Student: The target is the CBM21 domain of Saccharomyces cerevisiae GSY2-interacting protein PIG2: LNLSRGRPVFLQEITLLTGFHNMVIIGKVFVKNIYFDKKIIVRYTWDAWRTFHESECVYFSNANGILPGSNMDIFKFSIDDIHNPNDKDSNISQLEFCIQYLTWGVDRSRKEYWDNNDSANYKID

The starting minibinder is: SVILRRRIDPTLFILRLLLDASRAAANEAKRRLGPGEREIGAAIDRILDGATAAELDLDRIERRLDAERRRQ

Tutor: All structures and outcomes here are computed predictions about the interface, not measurements.

Student: Binder R5 rests against target L16. Would R5S make a poorer binder?

Tutor: No, it is predicted to be about as good, so the start remains the current lead. The mutant cannot be placed reliably, leaving the tie unexplained.

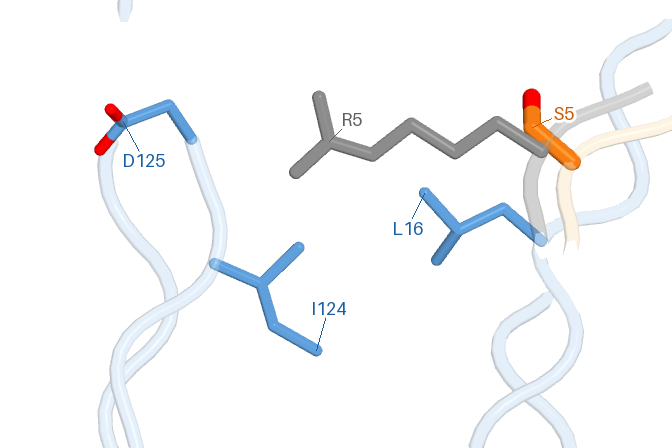
R5S near target L16, I124 and D125, with the old side chain gray, the new one orange and target residues blue. Dashes in these pictures mark polar contacts in a single prediction; a bond that most other predictions lack is treated as absent in the text.

Student: R16, in the binder's first helix, touches target L17 and I26. Should we expect R16Y to help?

Tutor: Yes, improvement is expected, and this becomes the current lead. Tyrosine keeps the L17 contact while the binder shifts, rearranging its backbone hydrogen bonds. An aromatic ring may suit this nonpolar patch better than a charge.

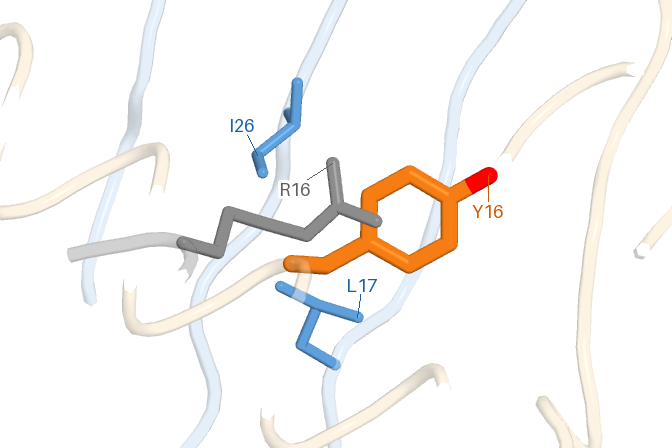
R16Y beside target L17 and I26.

Student: R63, in the binder's second helix, grazes target E13. Is R63D better, worse or a tie?

Tutor: Probably worse, by prediction. Aspartate finds no lasting contact, and its negative charge may be unwelcome near E13.

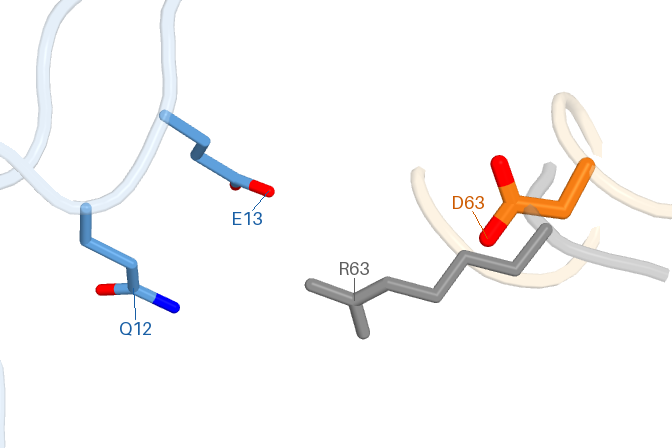
R63D near target Q12 and E13.

Student: Binder strand residue L4 touches target I14 and L16, while binder L17, in the first helix, touches target L17 and V24. Which binds more tightly, L4I/L17R or the current lead?

Tutor: The mutant, by a large predicted margin, so both changes carry forward. I4 nestles against target I14 and I124, and R17 keeps V24 while adding a salt bridge to target D80. Binder R7 also gains backbone hydrogen bonds to target L16 and T18. Charge pairing and strand pairing could both contribute, but this mutant cannot separate the changes.

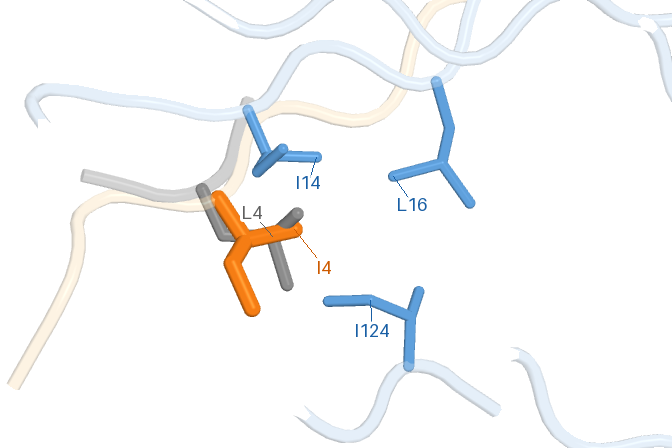
L4I among target I14, L16 and I124.

Student: Binder R5 pairs its backbone with target I14 and L16, and R7 with L16 and T18 while touching target L17. Does R5S/R7S enhance binding?

Tutor: No, predicted binding is diminished. Both serines merely brush the target, suggesting that the strand pairing loosens in this sequence.

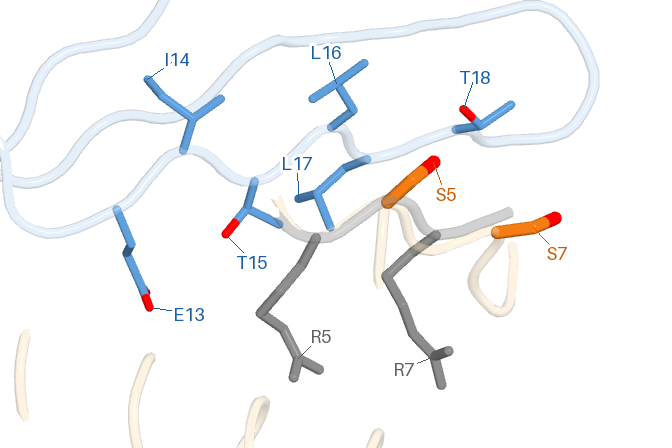
R5S/R7S along target E13 through T18.

Student: I3, in the binder's opening loop, bonds to the backbone of target I14, and R7 still lies along target L16 to T18. Suppose I3R/R7S were present: a poorer binder?

Tutor: No, a better one in the predictions, and it becomes the current lead. Both positions keep their backbone bonds, and binder I4 gains contact with target L16. S7 gives up the packing on target L17, so the contacts do not clearly explain the gain.

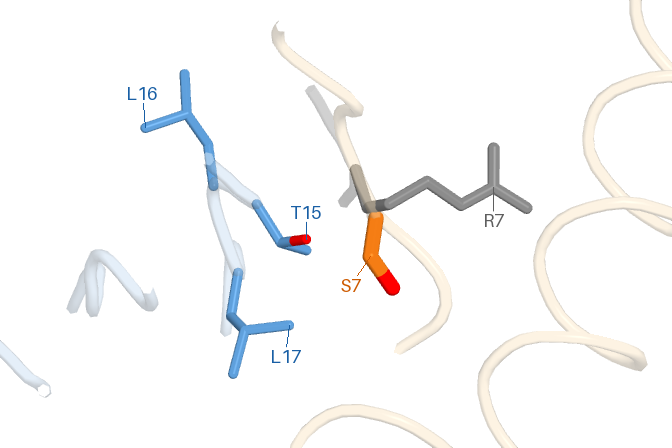
R7S beside target T15, L16 and L17.

Student: Binder I4 now touches target I14, L16 and I124, and Y16 touches target L17. Should I4L/Y16R bring improvement?

Tutor: No, expect a decline. Both replacements keep those partners, and L4 adds target T15, but the binder loses R3's backbone bond to I14 and R5's salt bridge to target E13. The strand may sit less well, through either change.

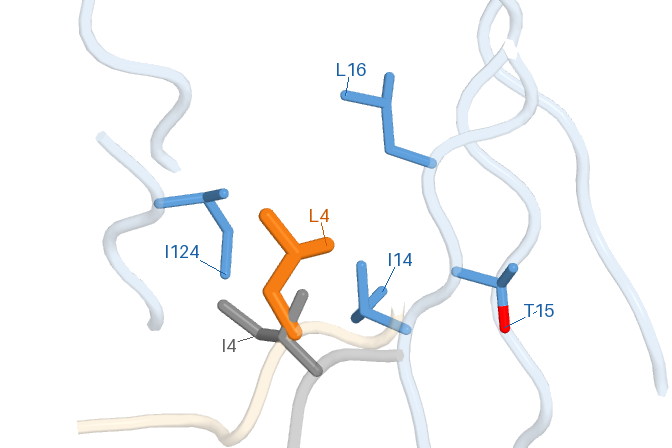
I4L among target I14, T15, L16 and I124.

Student: Binder strand residue R6 leans on target L16. How would you tag R6L: better, worse or tie?

Tutor: Worse, as modelled. Leucine still reaches L16, but binder I4 loses target I124. Perhaps the branched side chain disturbs neighboring packing.

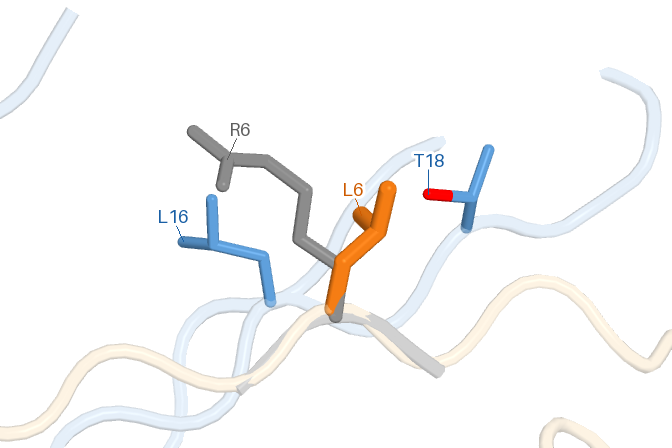
R6L near target L16 and T18.

Student: Binder loop residue V2 contacts target L11, I14, Y122 and I124, alongside I4 on I14, L16 and I124. Which binds more tightly, V2S/I4L or the current lead?

Tutor: Neither; they are predicted to be equivalent, so the lead stays. S2 has no stable partner and L4 keeps only I14. Binder R3 gains a hydrogen bond to target L11's backbone and contact with Q12, which may compensate.

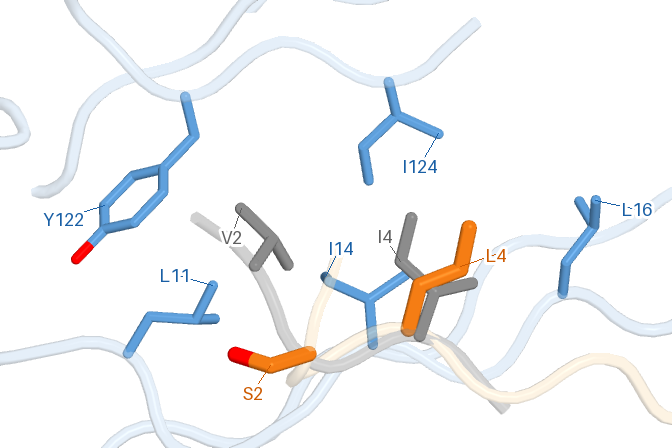
V2S/I4L among target L11, I14, L16, Y122 and I124.

Student: Binder R6 touches target L16, and N27, in the first helix, skims target V58. Is binding enhanced by R6V/N27W?

Tutor: No, it is computed to weaken. Tryptophan covers target V58, Y59 and F75, but V6 only grazes target T18. The binder strand slips by two residues, and I4 leaves target I14 and I124. That slip plausibly outweighs the new packing.

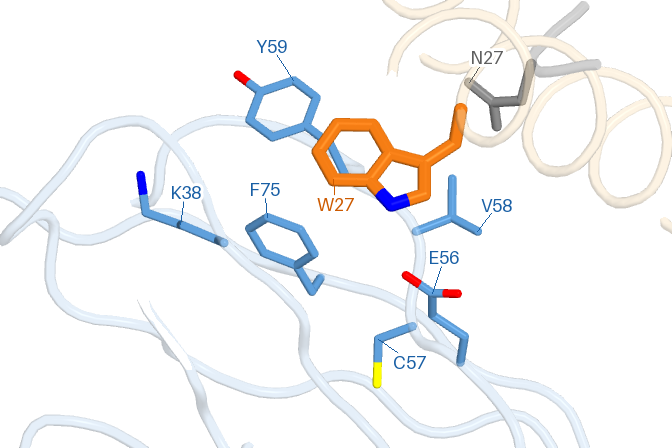
N27W near target V58, Y59 and F75.

Student: D20, in the binder's first helix, forms a salt bridge with target K76 and a hydrogen bond with S78, while N27 skims V58. Would D20E/N27R be poorer?

Tutor: Yes, poorer by prediction. E20 keeps S78 but loses K76, while R27 settles against V58 and binder R63 pairs with target E13. Glutamate may be too long for the K76 bridge, though either change could be responsible.

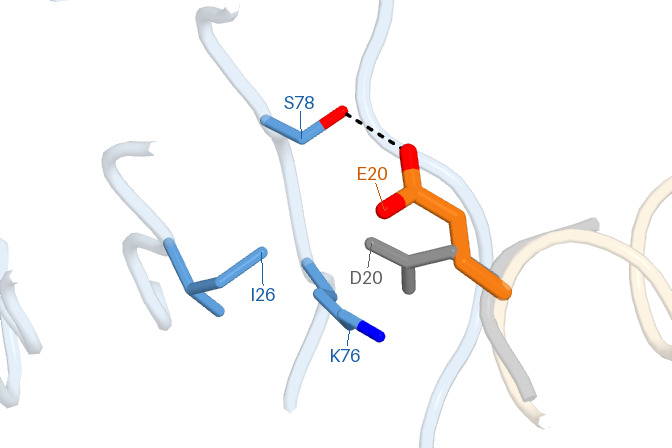
D20E beside target I26, K76 and S78.

Student: F13, in the binder's first helix, lies against target L17, T18, G19, N22 and V24, and D20 holds K76 and S78. Should we expect F13R/D20R to improve things?

Tutor: No, expect a steep decline. No dependable bound arrangement emerges. Removing a broadly packed ring while putting positive charge near target K76 is a plausible cause.

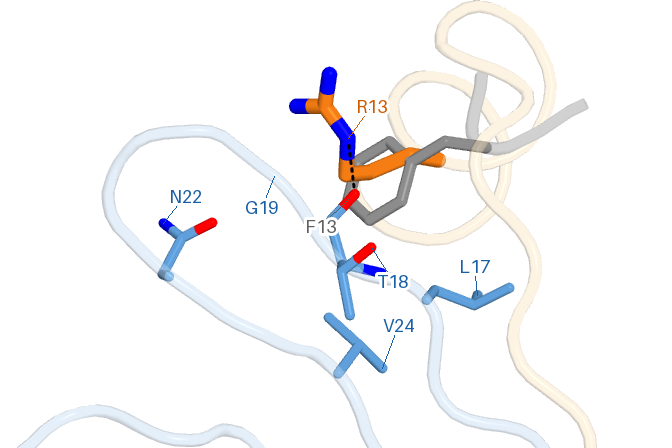
F13R among target L17, T18, G19, N22 and V24.

Student: Binder S7 pairs with the backbone of target L16 and T18, and loop residue I8 just reaches T18. Better, worse or tie for S7P/I8A?

Tutor: Predicted worse. P7 touches target T15 and L17 but loses the backbone bonds, and A8 makes no consistent contact. Proline lacks an amide hydrogen, which probably undermines strand pairing.

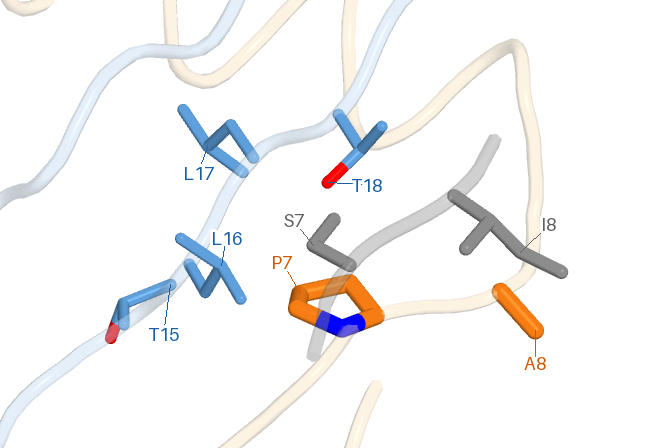
S7P/I8A along target T15 through T18.

Student: Besides its backbone pairing, binder R5 bridges to target E13 and both touches and hydrogen-bonds to T15. R23, in the first helix, rests on target F60 near the like-charged K76. Which binds more tightly, R5V/R23M or the current lead?

Tutor: The current lead, by a wide predicted margin. The mutant's placement is too uncertain for contacts to explain the drop or single out either change.

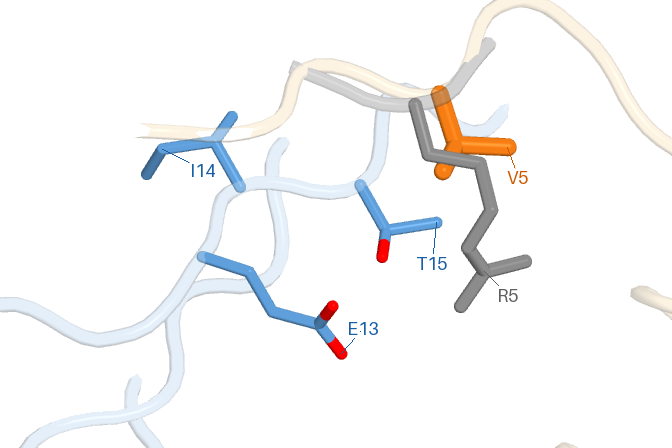
R5V beside target E13, I14 and T15.

Student: With binder R5 engaging target E13 through L16, does R5S alone enhance the current lead's binding?

Tutor: No, predicted binding is essentially unaltered, and R5 stays. Serine loses E13 and T15 but keeps the backbone bonds to I14 and L16, which seem to matter more. This mutant differs from the unfavorable R5S/R7S mutant only by I3R, suggesting that binder R3 helps the strand tolerate serines.

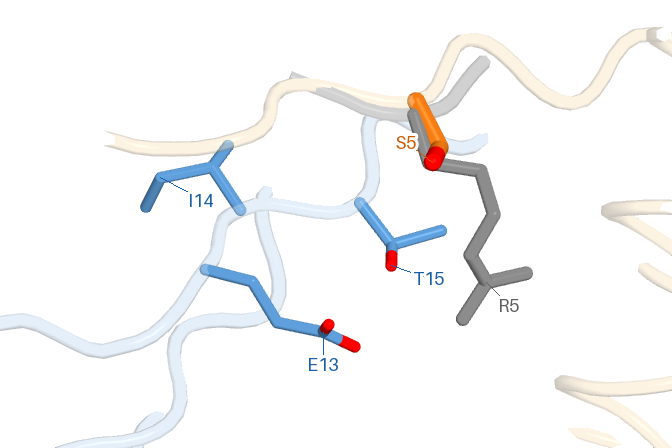
R5S beside target E13, I14 and T15.

Student: Binder F13 covers the target patch around G19, and R17 touches target V24 and pairs with D80. Suppose we had F13R/R17L: a poorer binder?

Tutor: Yes, a poorer one is predicted. R13 touches target T18 and G19 and hydrogen-bonds to N22 and the L17 backbone. The new leucine keeps V24 but cannot pair with D80. The added hydrogen bonds apparently fail to replace the ring and salt bridge together.

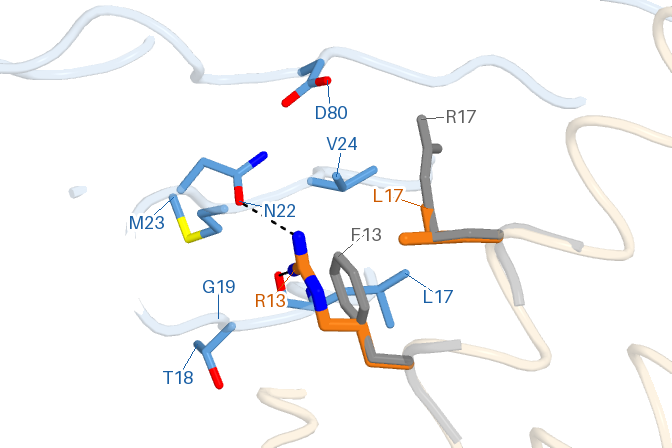
F13R/R17L near target L17, T18, G19, N22, V24 and D80.

Student: Binder R5 runs along target E13 through L16, whereas A67, in the second helix, has no regular partner. Should R5P/A67E improve the binder?

Tutor: No, expect a large decline. P5 retains only contact with target T15, binder I4 loses target I14 and I124, and E67 remains unengaged. Proline interrupting the backbone pairing is the likelier cause, although it is not isolated here.

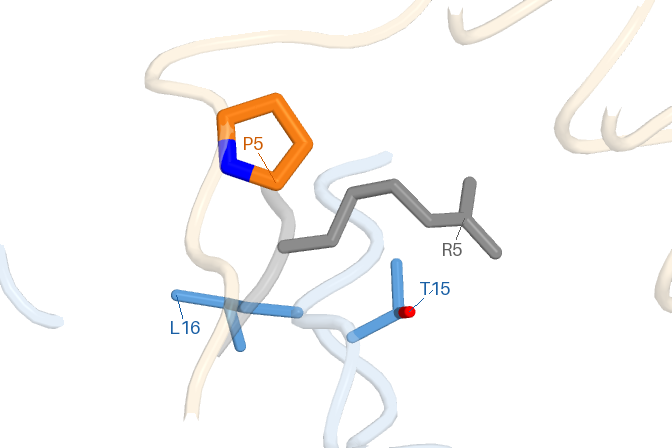
R5P near target T15 and L16, with the old binder laid onto the new pose.

Student: Binder I4 sits against target I14, L16 and I124. Is I4L alone better, worse or a tie?

Tutor: A predicted tie, so I4 stays. Leucine keeps I14 and L16 and trades I124 for T15. Either hydrophobic residue seems adequate, which points to Y16R as the liability in I4L/Y16R and, less directly, to L17R as the benefit in L4I/L17R.

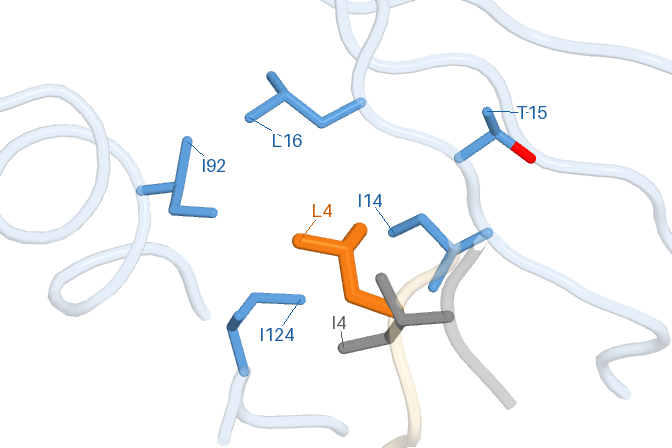
I4L among target I14, T15, L16, I92 and I124.

Student: Which design is best overall?

Tutor: The one carrying I3R/L4I/R7S/R16Y/L17R, predicted to be far better than the start: SVRIRRSIDPTLFILYRLLDASRAAANEAKRRLGPGEREIGAAIDRILDGATAAELDLDRIERRLDAERRRQ

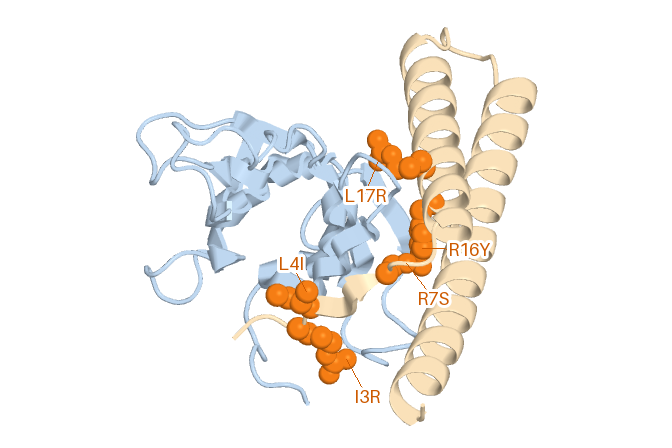
The final complex, with the target pale blue, the binder pale orange and side chains that differ from the start as orange spheres.

Student: What does this target want from a binder?

Tutor: The predictions favor a strand whose backbone, at binder positions 3, 5 and 7, pairs with target I14, L16 and T18. Arginine is preferred at 3 and 6, isoleucine or leucine serves at 4, and serine is acceptable at 5 and 7 provided the pairing survives.

On the binder's first helix, they favor aromatic F13 and Y16 against target L17, positive R17 opposite target D80, and short, acidic D20 beside target K76 and S78. In the best model, binder R23, T52, E55 and L56 also gather around target F60, while E55 and D59 pair with target K28, though no mutant isolates those contacts.

The predictions argue against proline in the strand, combinations that shift its alignment, and combinations that sacrifice the binder's F13 ring or the salt bridges made by R17 and D20.